User: The target is dynein heavy chain-like protein MAL7P1.162 isoform X1 from oysters (Ostreidae), possibly just one domain of it.

Target sequence: MMPVLTNEDLDSMKGDIKELKALAAPPQAVKNTMEAVALLLGYSPSQAKNWSFLRQLCNRGSFLNKMQEVQCEEIKMASAKRARSLISPYNQDKIESISKATVQMYNWAEGTLAEVDNYLDARKELLKGSSNKSALKYST

Starting 64-residue minibinder: MRREFSQEELDRILKRFYRYYRRRRRAEGLPAAVRAVRRELERQFSADELDQIADMEEIAEAAQ

Here is the predicted structure of the unmutated complex.
């Protein structure tokens, strides 16, 4: 069980969602973060780009549970790549200066992408020592 | 010998072993988990098959 979100995080995020869904014209950083969140949850690129859809998504009772239950190994590589490009211009401090309500969404997206990286690294590492080829590569 | 893995089949295999790895790592720590997963990979696949899987993963990664 990956602890990207605790139950305490879920309670505070309800307040964040209330603020986010009230934004008719969000700053680009907020829109990019929520597009990344939607992509990591498996929504289509066209859905993820549509702010009206993102507002509706935030309003669903299952939204936070889906974030909590996402399996990083099931995330499509194209979705992860696009999500990373959307949030890579930012960091937590920059997001906070633009929208405090977006910080936990940003942190979740960054943490989920880090878990994708861990999964990809594990795929490589688990195969390295399983064949004759592993004997040919050393770091000295 | 004549076994050819599709990319979909490769993904299913590696996801299954990742989930097993994750469970063992949480229960027994990293070194034990790696040993358990490698032992299970070698039980289920021949050395030639493991070489093919490793080659396919390396090629797939390079293409991304």
């Amino acid at each position: 069980m990956m602890p990207v979100l605790t139950n305490e995080d879920l309670d505070s995020m309800k307040g964040d969602i209330k603020e986010l869904k009230a934004l008719a014209a969000p700053p680009q950083a907020v829109k990019n973060t929520m597009e990344a969140v939607a992509l990591l949850l498996g929504y289509s690129p066209s859905q993820a780009k549509n702010w009206s859809f993102l507002r509706q998504l935030c309003n669903r009772g299952s939204f936070l549970n889906k974030m909590q239950e996402v399996q990083c190994e099931e995330i499509k590589m194209a979705s992860a790549k696009r999500a990373r490009s959307l949030i890579s211009p930012y960091n937590q401090d920059k997001i906070e200066s633009i929208s405090k309500a977006t910080v936990q969404m940003y942190n979740w997206a960054e943490g989920t992408l880090a878990e994708v990286d861990n999964y990809l690294d594990a795929r490589k590492e688990l195969l390295k020592g399983s064949s004759n080829k592993s004997a040919l590569k050393y770091s000295t | 010998m004549r076994r050819e893995f599709s990319q979909e089949e490769l993904d299913r295999i590696l996801k299954r072993f990742y989930r097993y790895y994750r469970r063992r790592r949480r229960a027994e720590g990293l070194p034990a988990a790696v040993r358990a997963v490698r032992r299970e990979l070698e039980r289920q696949f021949s050395a030639d098959e493991l070489d093919q899987i490793a080659d396919m993963e390396e090629i797939a990664e390079a293409a991304q």

Where does the binder sit?

Reply: Its three helices meet a mostly helical site. One part includes the target's acidic E73 and E74; the other runs from Y119 to G129, with basic R123 and K124 beside nonpolar L126 and L127. All structures and binding outcomes here come from prediction, not laboratory measurement.

User: The first round changes I to L at position 53, in binder helix 3, where isoleucine rests against the target's L127. What happens?

Reply: The variant outperforms the start in silico and becomes the template, the design that edits are made on and compared with. Leucine touches the same L127, so its different branching may simply fit better.

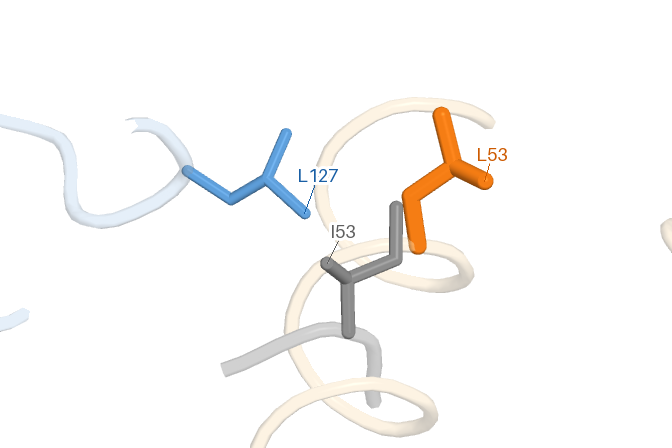
I to L at binder position 53 beside L127, with the old side chain gray, the new one orange and target residues blue. These views use one predicted model apiece and draw its polar contacts as dashes; the text follows the consensus of the predictions, so the two can differ.

User: What about Y to E at position 21, in helix 1? The tyrosine lies against the target's A122.

Reply: Predicted binding is about the same, so the template stays. Glutamate only grazes the target's A122 and L126, suggesting that the ring contributes little.

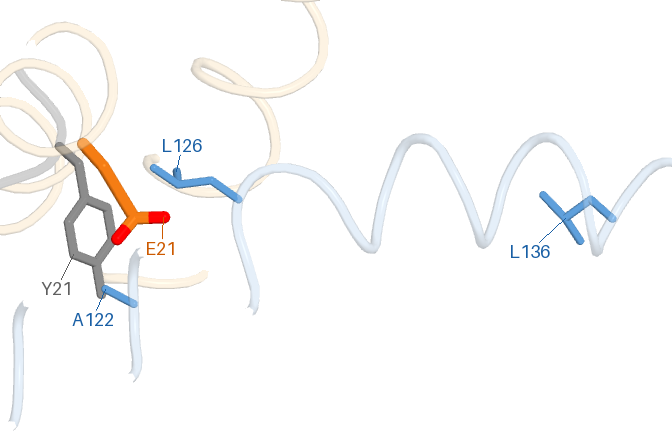
Y to E at position 21, with target A122, L126 and L136.

User: Next is E to D at position 61, in helix 3, where glutamate leans on the target's K124.

Reply: The two perform alike in silico, and the template stands. Aspartate keeps that contact and forms a salt bridge, a pairing of opposite charges, with K124, to no evident benefit.

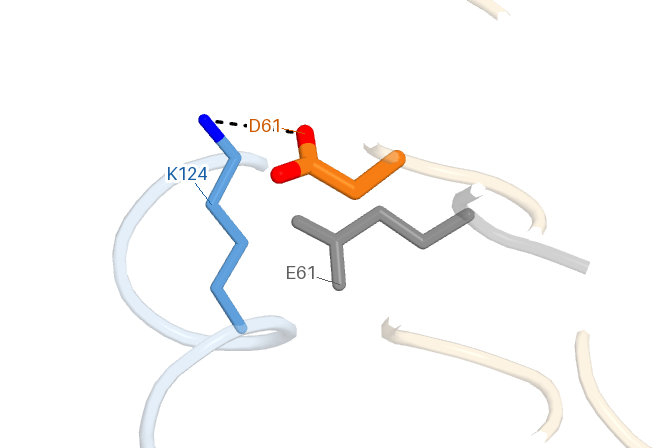
E to D at position 61, with target K124.

User: And L to F at position 41, in helix 2? This leucine touches the target's L127.

Reply: It is expected to bind about as well, and is not kept. The ring reaches the target's L126, L127 and S130, and binder D51 gains a hydrogen bond to target S131. There seems to be room for bulk, but no reward for it.

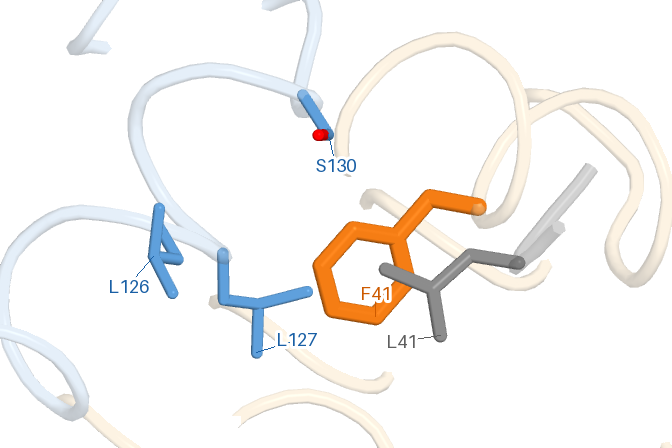
L to F at position 41, with target L126, L127 and S130.

User: Now R to I at position 22, in helix 1. Arginine hydrogen-bonds to the target's Q71 and pairs with its E73.

Reply: Predicted binding holds level, leaving the template unchanged. Isoleucine makes no lasting contact with the target, so those polar links look dispensable, perhaps because binder R19 also pairs with E73.

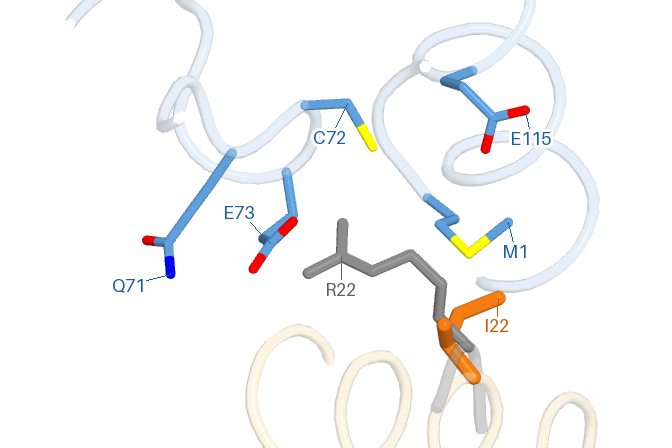
R to I at position 22, with target residues including Q71, C72 and E73.

User: How does A to L at position 54 fare? This helix 3 alanine sits against the target's L127.

Reply: Predicted binding is stronger, and the edit joins L53 in the template. Leucine touches both L127 and K128 on the target, probably filling space that alanine leaves empty. Binder E42 and L50 also settle against target S130, and binder D51 hydrogen-bonds to target S131.

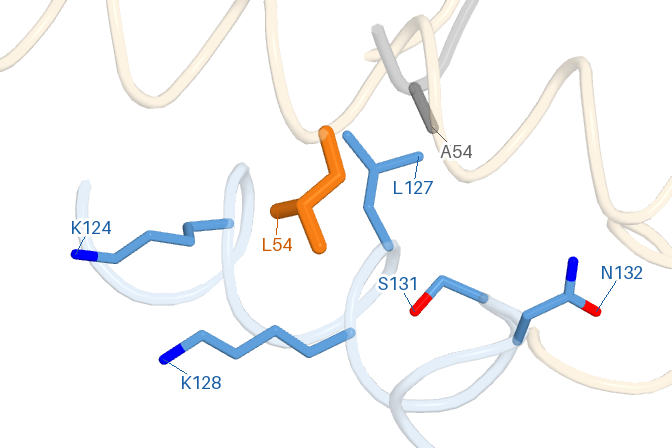
A to L at position 54, with target residues including K124, L127 and K128.

User: Further along helix 3 comes E to M at position 58, where glutamate contacts the target's K124.

Reply: There is no real difference in silico, so glutamate stays. Methionine lies against the same lysine, suggesting that this contact needs no negative charge.

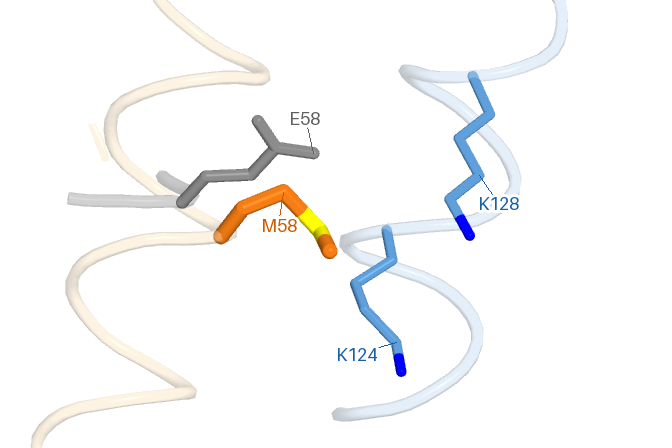
E to M at position 58, with target K124 and K128.

User: What does V to N at position 37 do? The valine, in helix 2, nestles against the target's L126.

Reply: The variant is expected to be a far weaker binder and is dropped. The prediction cannot place it reliably on the target, so its contacts are unknown. A polar amide probably suits the leucine surface poorly, and may also unsettle the binder's helix.

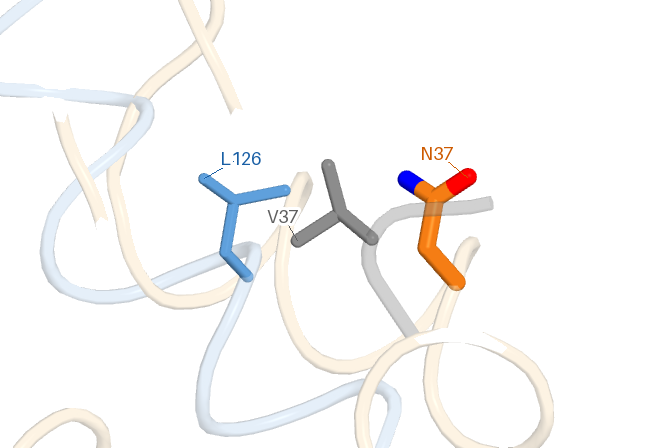
V to N at position 37, laid onto the earlier design's pose, with target L126.

User: This round has K to E at position 15, in helix 1. Lysine lies against the target's E73 and E74, forming a salt bridge with E74.

Reply: It underperforms in silico, so lysine remains. Glutamate still touches E73 and makes a hydrogen bond involving backbone with the target's Y119, but the salt bridge is gone. A negative charge is probably unwelcome beside two acids.

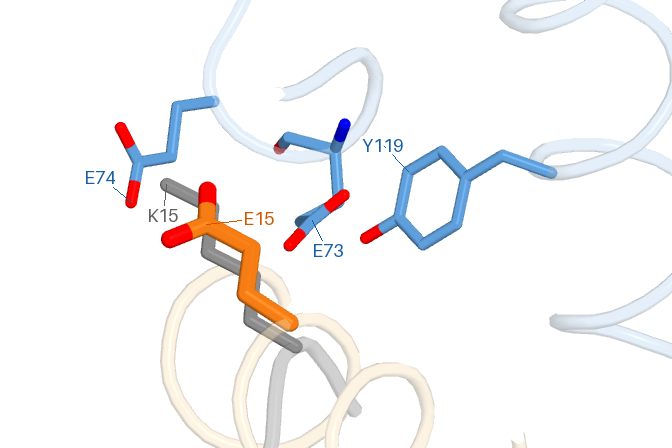
K to E at position 15, with target E73, E74 and Y119.

User: What about E to H at position 61? In the current template, the glutamate forms a salt bridge with the target's K124.

Reply: Predicted binding is essentially unchanged, and histidine is not adopted. It merely brushes K124, so that bridge appears to be worth little.

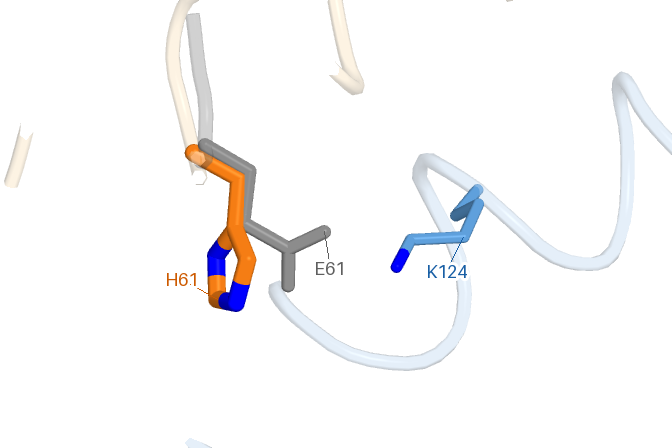
E to H at position 61, with target K124.

User: Then E to A at position 57, in helix 3. This glutamate contacts the target's R123 and K124 and pairs with R123's charge.

Reply: Predicted binding is much weaker, and the template keeps E57. Alanine makes only a glancing contact with the target's L127, and binder D11 loses its own salt bridge to R123. The glutamate probably anchors an arrangement in which both acids hold that arginine.

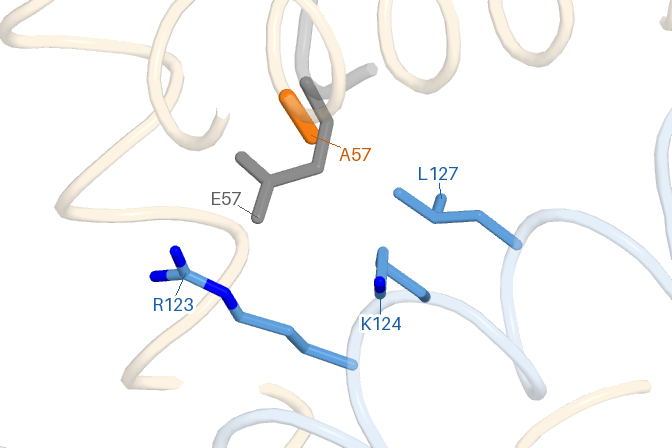
E to A at position 57, with target R123, K124 and L127.

User: And D to L at position 48, in helix 3, where aspartate just skims the target's N132?

Reply: It matches the template in silico and is set aside. Leucine finds no consistent partner on the target, as might be expected at the fringe of the interface.

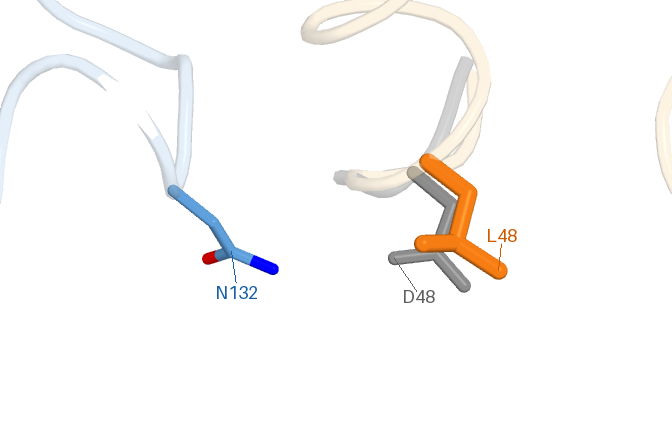
D to L at position 48, with target N132.

User: Next, R to W at position 38, in helix 2. Arginine rests on the target's G129 and hydrogen-bonds to its backbone.

Reply: The variant underperforms badly in silico and is discarded. No reliable bound arrangement emerges, so any explanation is tentative. Glycine lets a partner come close to the backbone, where a broad, rigid ring may not fit.

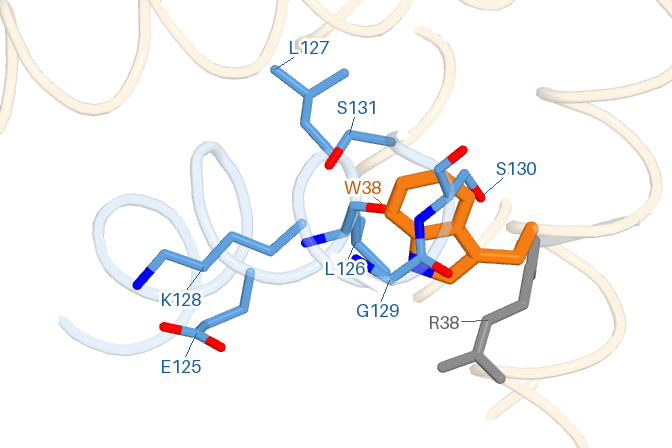
R to W at position 38, laid onto the earlier design's pose, with target E125 through S131.

User: How about E to Q at position 61, replacing the glutamate paired with the target's K124?

Reply: This is expected to be a stronger binder, and Q61 enters the template alongside L53 and L54. Glutamine touches the target's L120 and K124 and hydrogen-bonds to L120's backbone, while binder Q64 gains contact with target M77. Losing the charge seems insufficient, given histidine's result. More likely, the amide has the reach and hydrogen-bond donor to engage L120, which neither the acids nor histidine do.

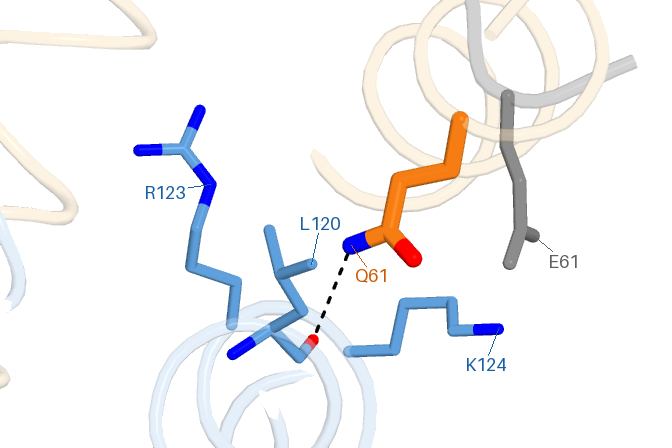
E to Q at position 61, with target L120, R123 and K124.

User: On this template, what comes of K to E at position 15? Lysine still touches the target's E73 and E74 and pairs with E74.

Reply: Predicted binding is again weaker, and the edit is rejected. Glutamate contacts only E73, and binder Q64 loses touch with target M77. The repeat supports the idea of charge repulsion at this patch.

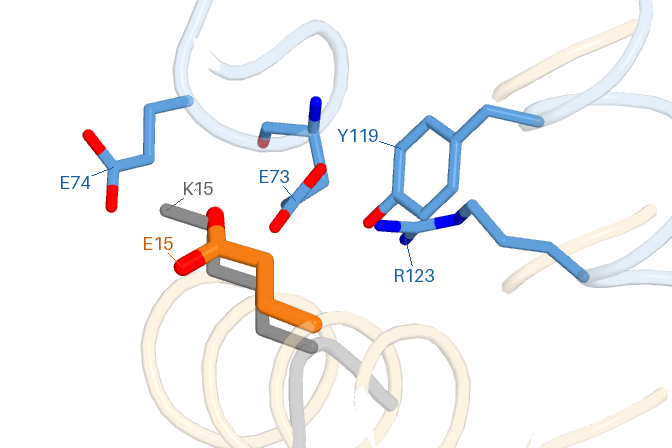
K to E at position 15, with target E73, E74, Y119 and R123.

User: Now R to E at position 25, in helix 1, where arginine only just reaches the target's E115.

Reply: Expected binding is much the same, so arginine stays. Glutamate has no stable target contact, and binder R22 loses its salt bridge to target E73. This reversal is probably tolerated because the position is peripheral.

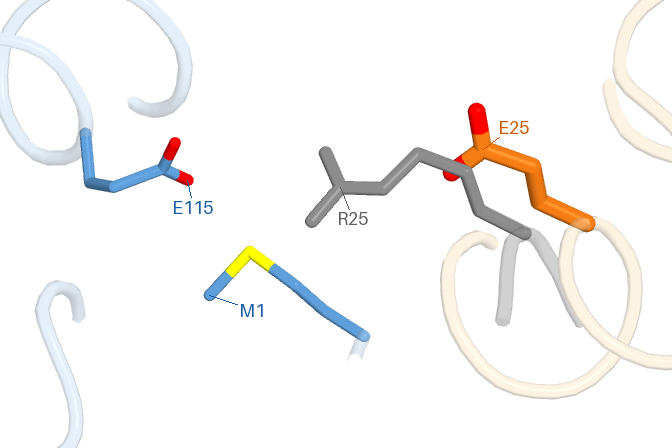
R to E at position 25, with target M1 and E115.

User: What of L to M at position 14? This helix 1 leucine lies across the target's R123 and L127.

Reply: The two are comparable in silico, and the template is retained. Methionine keeps both contacts, so either nonpolar side chain seems to serve.

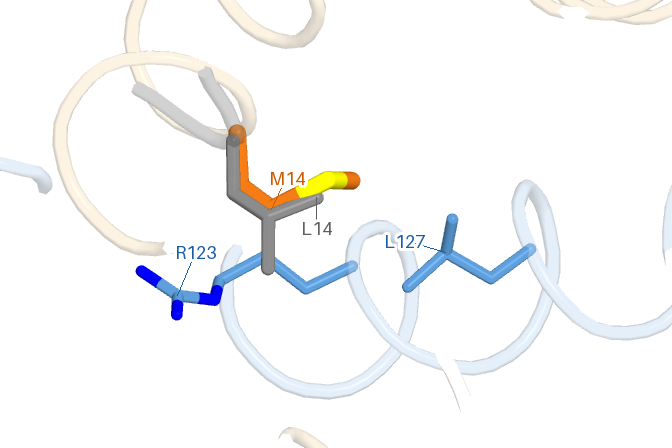
L to M at position 14, with target R123 and L127.

User: Then R to M at position 38. Arginine now hydrogen-bonds to the backbone of the target's E125 and still rests on G129.

Reply: Predicted binding barely moves, and the edit is not carried forward. Methionine keeps the G129 contact without the hydrogen bond. Set beside tryptophan's result, this suggests that a slender, flexible shape matters more than charge here.

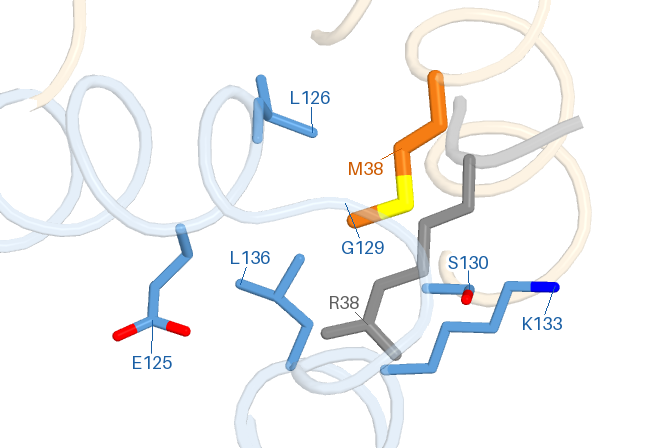
R to M at position 38, with target residues including E125, L126 and G129.

User: And K to W at position 15, replacing the lysine that touches the target's E73 and bridges to E74?

Reply: It is expected to be a much weaker binder, so lysine stays. Tryptophan touches both acids but cannot form the salt bridge. Binder R19 also loses its bridge to E74, and binder Y18 its contact with target C72. Like glutamate, tryptophan lacks the positive charge, and its bulk probably disturbs its neighbors too.

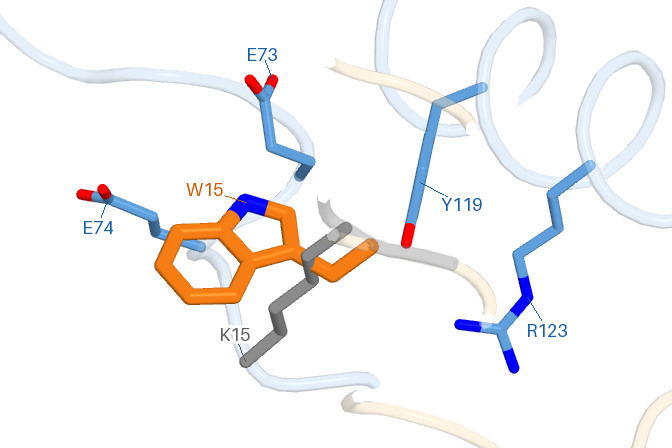
K to W at position 15, with target E73, E74, Y119 and R123.

User: Which design comes out best overall?

Reply: The one combining I to L at position 53, A to L at position 54 and E to Q at position 61. Its predicted binding is far stronger than the start's, and its interface is modelled with confidence.

Final sequence: MRREFSQEELDRILKRFYRYYRRRRRAEGLPAAVRAVRRELERQFSADELDQLLDMEEIAQAAQ

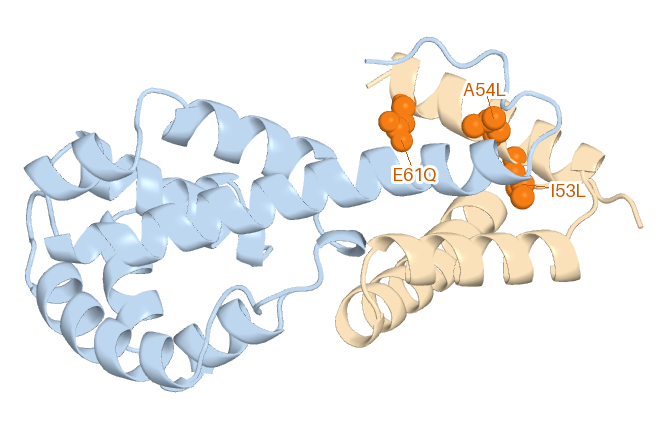
The whole final complex, with the target pale blue, the binder pale orange and side chains that differ from the start as orange spheres.

User: So what does this target want from a binder?

Reply: The predictions favor nonpolar side chains against the target's L126 and L127: valine at binder position 37, leucine at 53 and 54, and leucine or methionine at 14. They favor lysine at 15 facing the target's E73 and E74, glutamate at 57 facing its R123, and glutamine at 61 reaching its L120 backbone. Position 38 suits a slim chain, such as arginine or methionine, over the target's G129. Binder D11, Y18 and R19 also sit in the interface, but are not varied.

Positions 21, 22, 25, 41, 48 and 58 each tolerate the substitution tried, without predicted gain. The predictions argue against an acid at 15, tryptophan at 15 or 38, polar asparagine at 37, and cutting 57 back to alanine.